The target was profilin-1 (pfn-1), a small actin-binding protein of Caenorhabditis elegans. The site examined here comprised a group of β-strands with their adjoining loops and flanking helices.

Target sequence: MSGWNAYIDTMTAAAPSIKRCAIVGAADGSVWARTEADNVFKASEEELKTFVALFNDVTQVPAKGADIEGVHYVVPRTEESLIFGKKENTGFFAVKTKSAVLIAVYEGPNEVAAQVRKAVESMQTYLNNAGY

Starting nanobody (VHH, 120 residues): EVQLVESGGGLVQPGGSLTLSCAASGFTFDDYALAWYRQAPGKKRELVAGISSGGSTVYMDSVKGRFTISRDNAKNSVYLQMNSLRAEDTAVYYCAAPLPEPYGYGFDYWGQGTLVTVSS

The predicted pose of the binder on its target:
């Protein structure tokens, strides 16, 4: 648990517009680490299990949108290991690694979204190269 | 050759209603979520409402309950029904689509816009 918290800190430092984020198991949505305290990432176990299963066929996600932390987002489009959603001035980026899904919830306009995407994809690459 | 053409804007009094329309062409409309954005003078573009390809919706908080986004896939069109209009709704309204781009992160293409002015 504590080792995974360092990756949370790295992502939030790289993209300060990230308000909440988590690293969860790709198979079952189990929480390996998340933002805590004032910015608790508060998705339920059932919601996370449903969310990570979206990566089994990302091509179906734009038709339905996605829910995280009880919030519904439209998903404009997807990529093989990437799902992102929009609602108001907020959004999320989620990327899949070999074993995990990285989820970052942010606030801000599209300029901010690019920074968030870069932060999560950099961590995705790092974790994949480390075998995760 | 992708085109998004907005229409239906105009001058309306507070409390009034307008319906905005967006005709889309040059892409497979049914495959994508669509959105309405707006940009008030001196402000950044903001997402007003979005609709998934299957019909689920999101709205910004200040328009929820007053605006309704809808789509007609047979006509390649998306609509914004705006009721109970307020002065702060004054903006250029843009229809937006996500086009296939390897580096995109949202609704990346949008039309020329249609002006909505709410004034007493």
């Amino acid at each position: 648990m504590s080792g995974w918290n360092a990756y949370i800190d790295t992502m939030t430092a790289a993209a300060p517009s990230i308000k909440r984020c988590a690293i969860v198991g790709a198979a079952d949505g189990s929480v390996w680490a998340r933002t805590e305290a004032d910015n608790v990432f508060k998705a339920s176990e059932e919601e996370l299990k449903t969310f990570v299963a979206l990566f089994n066929d990302v091509t179906q996600v734009p038709a339905k949108g996605a829910d995280i932390e009880g919030v519904h987002y439209v998903v404009p489009r997807t990529e093989e290991s990437l799902i992102f959603g929009k609602k108001e001035n907020t959004g999320f980026f989620a990327v899949k690694t070999k074993s995990a899904v990285l989820i970052a919830v942010y606030e801000g306009p599209n300029e901010v979204a690019a920074q968030v995407r870069k932060a999560v994809e950099s961590m995705q690459t790092y974790l994949n190269n480390a075998g995760y | 050759e992708v085109q998004l053409v907005e229409s239906g804007g105009g001058l309306v009094q507070p409390g009034g209603s307008l319906t905005l329309s967006c005709a889309a062409s040059g892409f497979t409309f049914d495959d994508y979520a669509l959105a309405w954005y707006r940009q008030a003078p001196g402000k950044k573009r903001e997402l007003v409402a979005g609709i998934s390809s299957g019909g689920s919706t999101v709205y910004m908080d200040s328009v929820k309950g007053r605006f309704t986004i809808s789509r007609d896939n047979a006509k390649n069109s998306v609509y914004l029904q705006m009721n109970s209009l307020r002065a702060e709704d004054t903006a250029v309204y843009y229809c937006a689509a996500p086009l296939p781009e390897p580096y995109g992160y949202g609704f990346d293409y949008w039309g020329q816009g249609t002006l909505v002015t709410v004034s007493s």

All structures and binding effects described here were computed, and none was measured. Numbering runs sequentially along each chain rather than by an antibody scheme. A script chose the nanobody substitutions, and each variant was built on and compared with the best design so far, termed the template. The starting design could not be placed reliably on the target.

## Variant 1

Serine 52 to glycine, serine 56 to aspartate and glutamate 101 to proline together gave what was probably a poorer predicted binder. Placement remained uncertain after these changes in the CDR2 and CDR3 loops, so contacts offered no explanation.

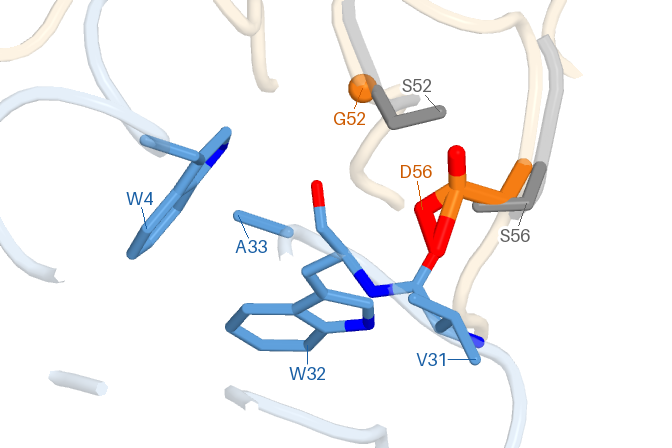
Serine 52 to glycine and serine 56 to aspartate (old side chains gray, new orange), with target Trp4, Val31, Trp32 and Ala33 in blue. The close-ups each come from a single predicted structure, whose polar contacts are dashed; some don't hold up in repeat predictions, and the text doesn't count them.

## Variant 2

For glutamate 101 to proline with phenylalanine 107 to tyrosine, both in CDR3, the predicted effect was probably negative. Again there was no dependable interface to interpret.

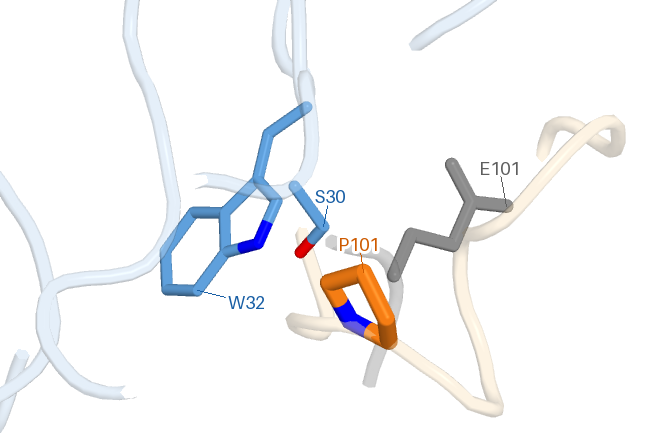
Glutamate 101 to proline, with target Ser30 and Trp32.

## Variant 3

Aspartate 31 to threonine, proline 100 to glutamate and tyrosine 103 to glutamate produced a better predicted binder, which became the template. A defined pose emerged, with Thr31 in CDR1 grazing target Pro62. In CDR3, the Glu100 backbone hydrogen-bonded to target Arg77, and Glu103 lightly contacted target Arg117. A more acidic loop may have suited these arginines, although no salt bridge appeared and no substitution was isolated.

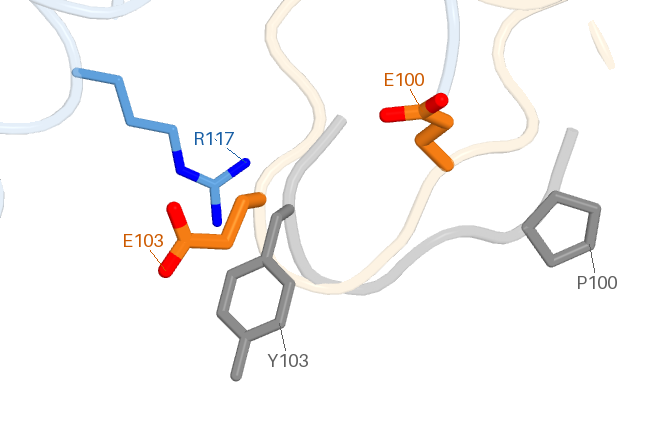
Proline 100 to glutamate and tyrosine 103 to glutamate, with target Arg117.

## Variant 4

Alanine 33 to tryptophan in CDR1 was expected to reduce affinity sharply. Ala33 had rested against target Pro76, with a hydrogen bond joining their backbones. The pose became unreliable, suggesting that this close approach left no room for an indole ring.

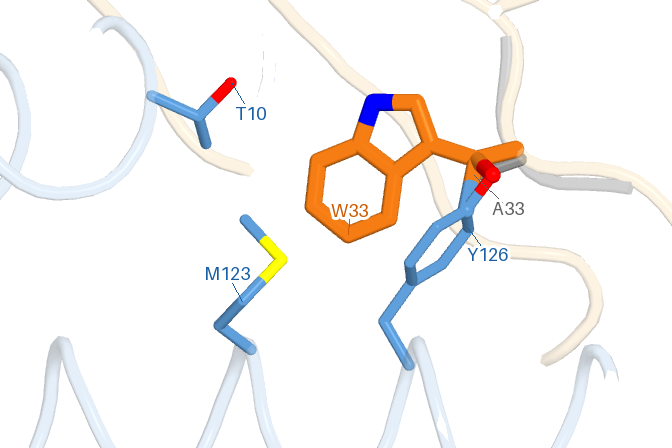
Alanine 33 to tryptophan, with target Thr10, Met123 and Tyr126.

## Variant 5

Isoleucine 51 to valine in CDR2 gave a poorer predicted binder. Ile51 had only brushed target Val74, which did not explain why removing one carbon left the placement uncertain.

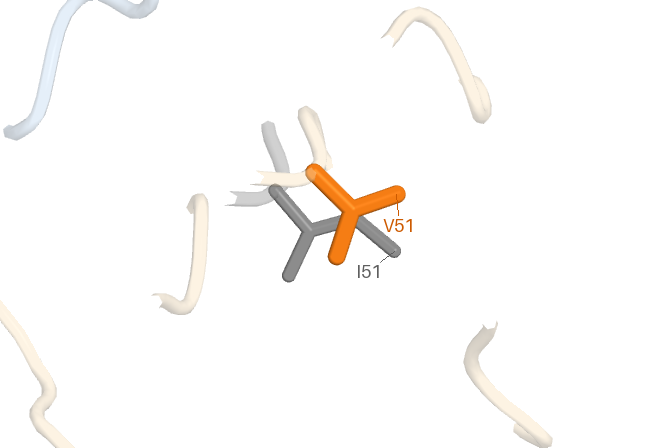
Isoleucine 51 to valine, with no target residue near enough to draw.

## Variant 6

Glycine 55 to aspartate with serine 56 to aspartate left predicted binding about unchanged. Asp56 retained a hydrogen bond to target His72 and lay against it and Lys64, while the binder's Phe107 backbone gained a bond to target Asn110. Binder Ser53 and Gly54 lost backbone bonds to target Pro62 and Ala63, possibly offsetting the gains. The template was retained.

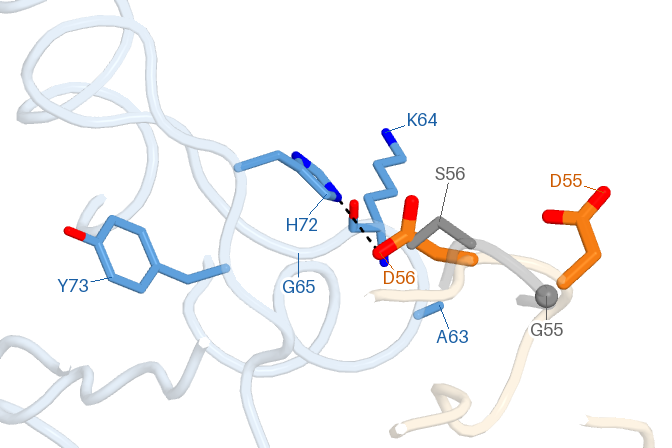
Glycine 55 and serine 56 to aspartate, with target Ala63, Lys64 and His72.

## Variant 7

Serine 52 to glycine alone had a large positive predicted effect and was carried forward. Ser52 had hydrogen-bonded to the target's Ala63 backbone, whereas glycine made only slight contact with target Pro62, Ala63 and Val74. Binder Ser56, however, now packed against target Lys64. Removing the side chain may have let CDR2 settle more closely, outweighing the lost bond. No benefit had shown in variant 1, which carried other substitutions and lacked a defined pose.

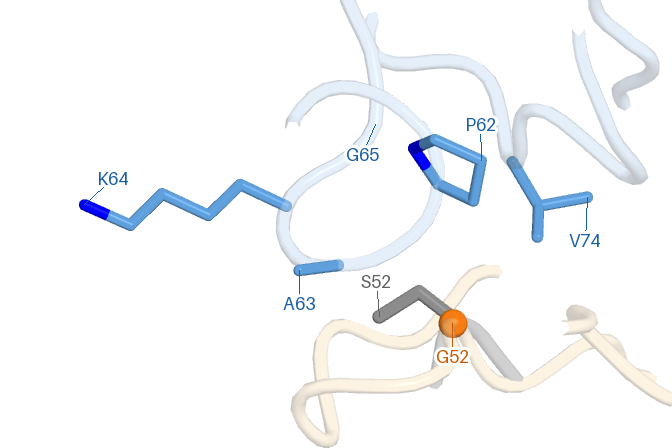
Serine 52 to glycine, with target Pro62, Ala63, Lys64 and Val74.

## Variant 8

Serine 53 to isoleucine made a far poorer predicted binder. Ser53 had hydrogen-bonded to the backbone of target Pro62 and Ala63, and the variant had no reliable placement. A bulky, β-branched residue probably fitted badly so near the target's main chain.

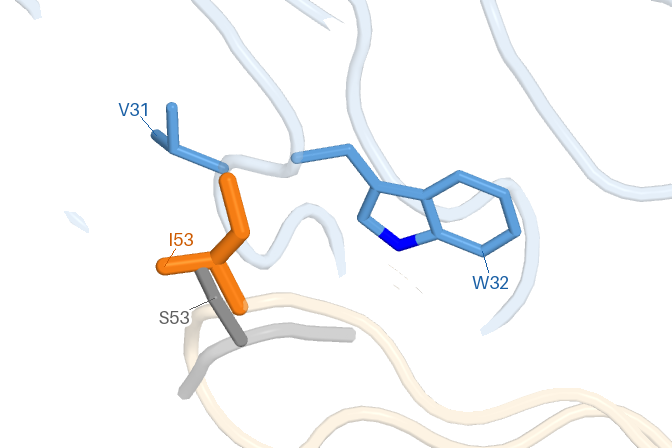
Serine 53 to isoleucine, with target Val31 and Trp32.

## Variant 9

Serine 56 to aspartate alone was expected to enhance affinity and entered the template. Aspartate gave up serine's bond to the target's Lys64 backbone but preserved the packing on that residue and the hydrogen bond to target His72. Negative charge beside the lysine plausibly helped, though no salt bridge was seen. Context apparently mattered, since variants 1 and 6 contained this substitution without improving.

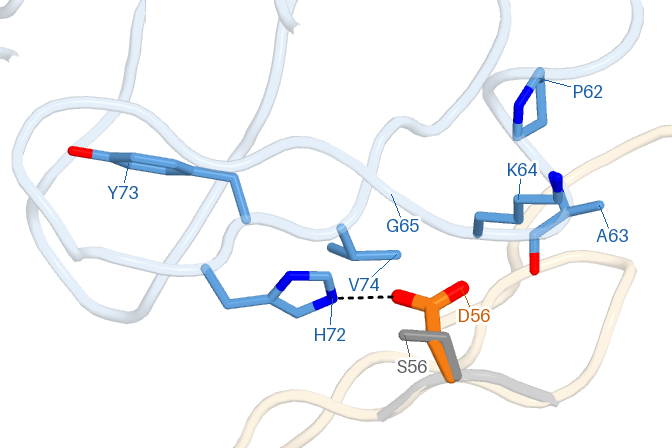
Serine 56 to aspartate, with target Lys64, Gly65, His72 and Tyr73.

## Variant 10

Glycine 54 to valine, aspartate 56 to tyrosine and proline 98 to histidine had a strongly negative predicted effect, and the pose became uncertain. Gly54 had shared a backbone bond with target Ala63, Asp56 had engaged target Lys64 and His72, and Pro98 had lain against target Pro76 and Arg77. Crowding at any of these positions could have been responsible.

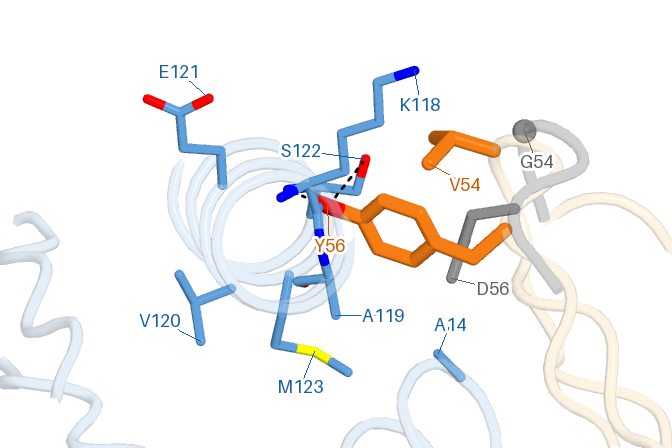
Glycine 54 to valine and aspartate 56 to tyrosine, with target Ala14 and Lys118 through Met123.

## Variant 11

Leucine 99 to lysine in CDR3 was predicted to be roughly neutral and was not kept. Leucine had made no consistent contact, and lysine bonded to target Arg77 only through its backbone. Meanwhile, CDR2 lost hydrogen bonds to target Pro62 and Ala63.

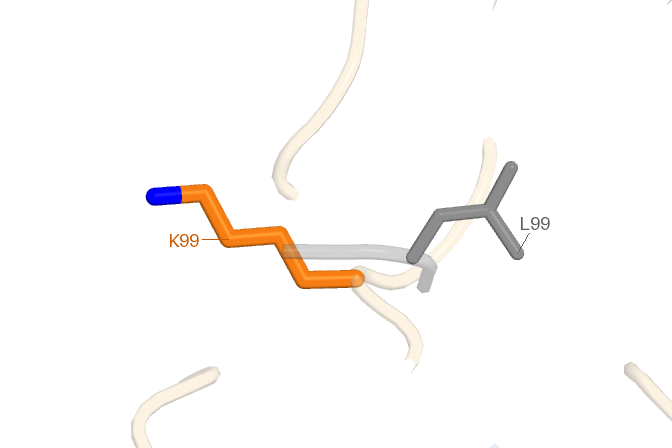
Leucine 99 to lysine, with no target residue near enough to draw.

## Variant 12

Glutamate 101 to proline alone scarcely altered predicted binding, so the template stood. Both residues only skimmed target Arg77, and framework Leu47 of the binder lost its packing against target Lys86. The glutamate's charge appeared dispensable.

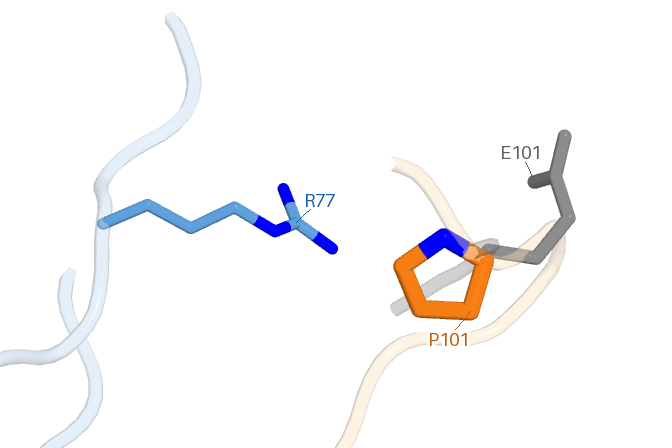
Glutamate 101 to proline, with target Arg77.

## Variant 13

Combining glycine 55 to aspartate, tyrosine 59 to phenylalanine and glutamate 101 to proline yielded a better predicted binder and a new template. Pro101 now packed against target Arg77 and Glu79, the Phe59 backbone bonded to target Lys87, and Asp55 remained marginal to target Ala63. Elsewhere, the binder's Glu103 backbone and Asp108 gained bonds to target Arg77 and Asn110, respectively, although Gly54 lost its bond to target Ala63. CDR3 may have been better seated, but proline alone had been neutral, so the gain belonged to the combination.

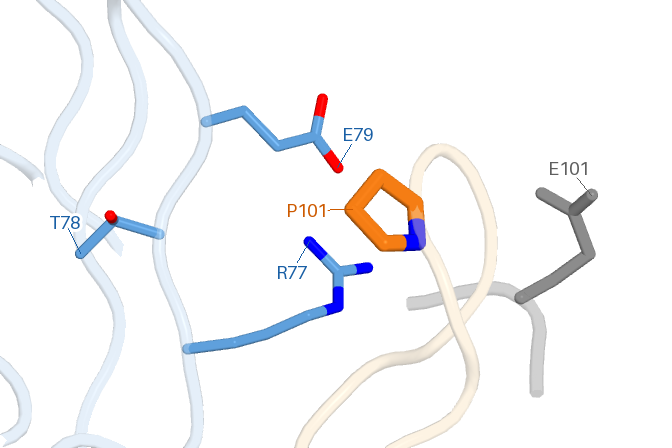
Glutamate 101 to proline, with target Arg77, Thr78 and Glu79.

## Variant 14

Glutamate 100 to tryptophan, proline 102 to tyrosine, tyrosine 105 to methionine, glycine 106 to threonine and phenylalanine 107 to arginine were together expected to reduce affinity greatly. Tyr105 had covered the target helix at Ala113, Ala114 and Arg117, and Phe107 had contacted target Val74, Pro76 and Lys86. Losing both rings and introducing positive charge near the lysine could explain why no dependable pose remained, but the effects were not separated.

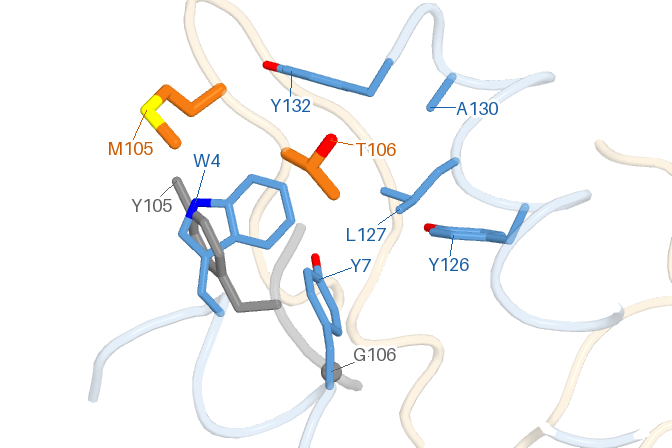
Tyrosine 105 to methionine and glycine 106 to threonine, with target Trp4, Tyr7, Tyr126 and Tyr132.

## Variant 15

Valine 58 to isoleucine, proline 98 to tryptophan, glycine 104 to methionine and glycine 106 to tyrosine gave a much poorer predicted binder of uncertain placement. Val58 had nestled among target His72, Tyr73, Val74 and Lys87. Pro98 and Gly106 had both adjoined target Pro76, and the Gly104 backbone had bonded to target Arg117. Every substitution added bulk, suggesting overcrowding or the loss of a glycine-dependent loop shape.

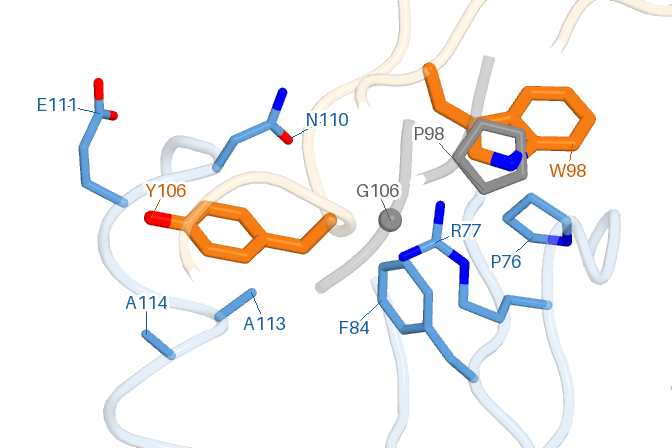
Proline 98 to tryptophan and glycine 106 to tyrosine, with target Pro76, Arg77, Phe84 and Asn110.

## Variant 16

With leucine 34 to methionine, isoleucine 51 to valine, serine 53 to proline, phenylalanine 59 to tyrosine and leucine 99 to lysine, the predicted effect was slightly positive, and all were carried forward. Pro53 replaced serine's hydrogen bonds with packing against target Pro62 and Ala63, and its compact ring perhaps fitted where isoleucine had not. Contacts at the other positions were unchanged, with Met34 making no steady contact. No single substitution could be credited, and valine 51 alone had been unfavorable in an earlier template.

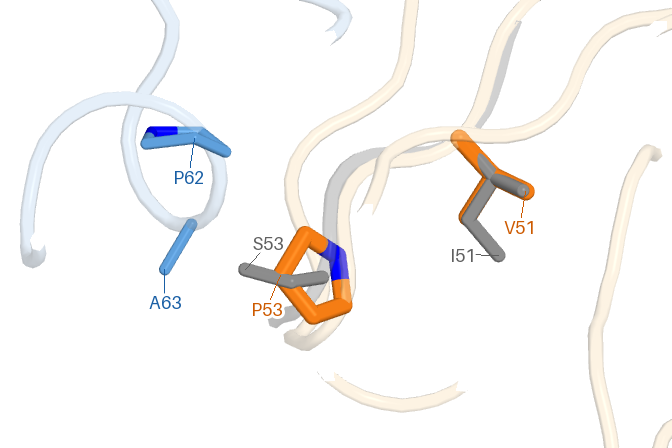
Isoleucine 51 to valine and serine 53 to proline, with target Pro62 and Ala63.

## Variant 17

Glycine 54 to alanine with proline 101 to alanine had no appreciable predicted effect, and neither was adopted. Ala54 met target Ala63 more fully, while Ala101 kept its packing against target Glu79 but not Arg77.

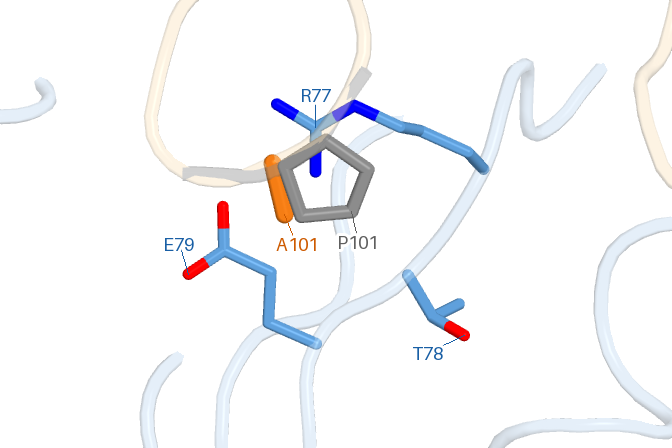
Proline 101 to alanine, with target Arg77, Thr78 and Glu79.

## Variant 18

Glycine 54 to alanine alone gave a comparable predicted binder, leaving the template in place. The added methyl group turned a light touch on target Ala63 into packing, without evident benefit.

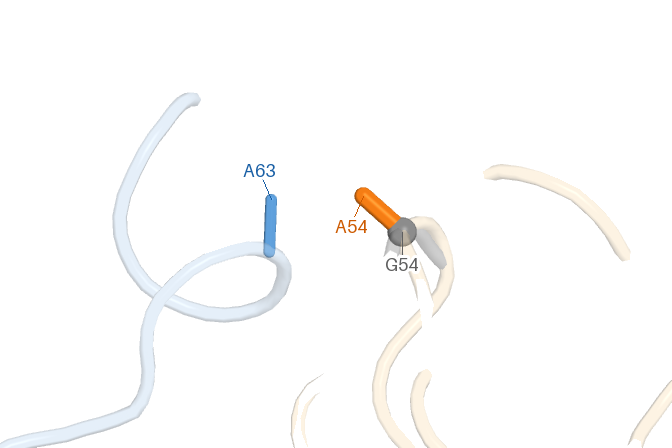
Glycine 54 to alanine, with target Ala63.

## Variant 19

Proline 101 to alanine alone was expected to leave affinity about the same and was not retained. Packing against target Glu79 persisted while that against Arg77 disappeared, suggesting that the proline ring contributed little in this template.

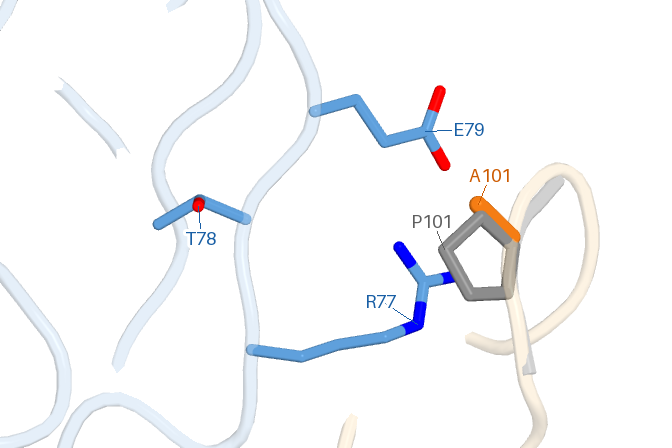
Proline 101 to alanine, beside target Arg77, Thr78 and Glu79.

## Final design and target preferences

Variant 16 was the best design overall, a far better predicted binder than the start, with a confidently modelled interface. Its substituted residues were Thr31, Met34, Val51, Gly52, Pro53, Asp55, Asp56, Lys99, Glu100, Pro101 and Glu103.

Final sequence: EVQLVESGGGLVQPGGSLTLSCAASGFTFDTYAMAWYRQAPGKKRELVAGVGPGDDTVYMDSVKGRFTISRDNAKNSVYLQMNSLRAEDTAVYYCAAPKEPPEGYGFDYWGQGTLVTVSS

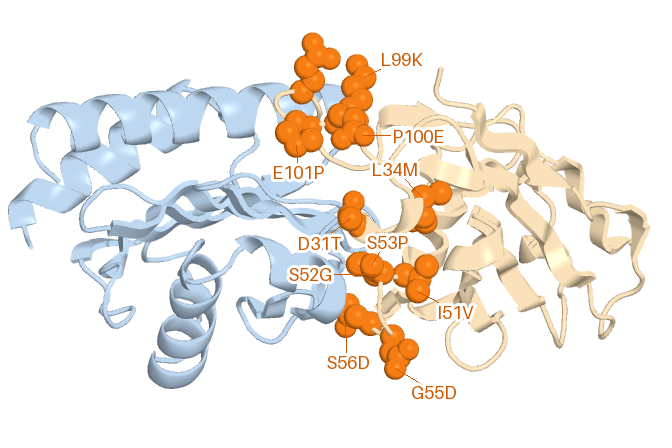
The final complex, with the target pale blue, the binder pale orange and side chains differing from the start as orange spheres.

The predictions favored a compact CDR2 against target Pro62 through Lys64: glycine at 52, serine or proline at 53, glycine or alanine at 54, and aspartate at 56 beside target Lys64 and His72. Binder Val58 packed on the neighboring strands. The framework also contributed, with Leu47 against target Lys86 through Glu88 and Asp61 forming a salt bridge to target Lys87, although neither position was varied.

Around target Pro76, the favored designs kept the small Ala33 and Pro98. Their CDR3 carried glutamates at 100 and 103, hydrogen-bonded to target Arg77 and Arg117 through its backbone, and supplied aromatic packing from Tyr105 and Phe107. The predictions disfavored bulk at binder positions 33 and 53 most clearly. Combined variants also argued against large residues at 54, 56, 98, 104 and 106 and against removing the aromatic rings at 105 and 107, without isolating any one of those changes.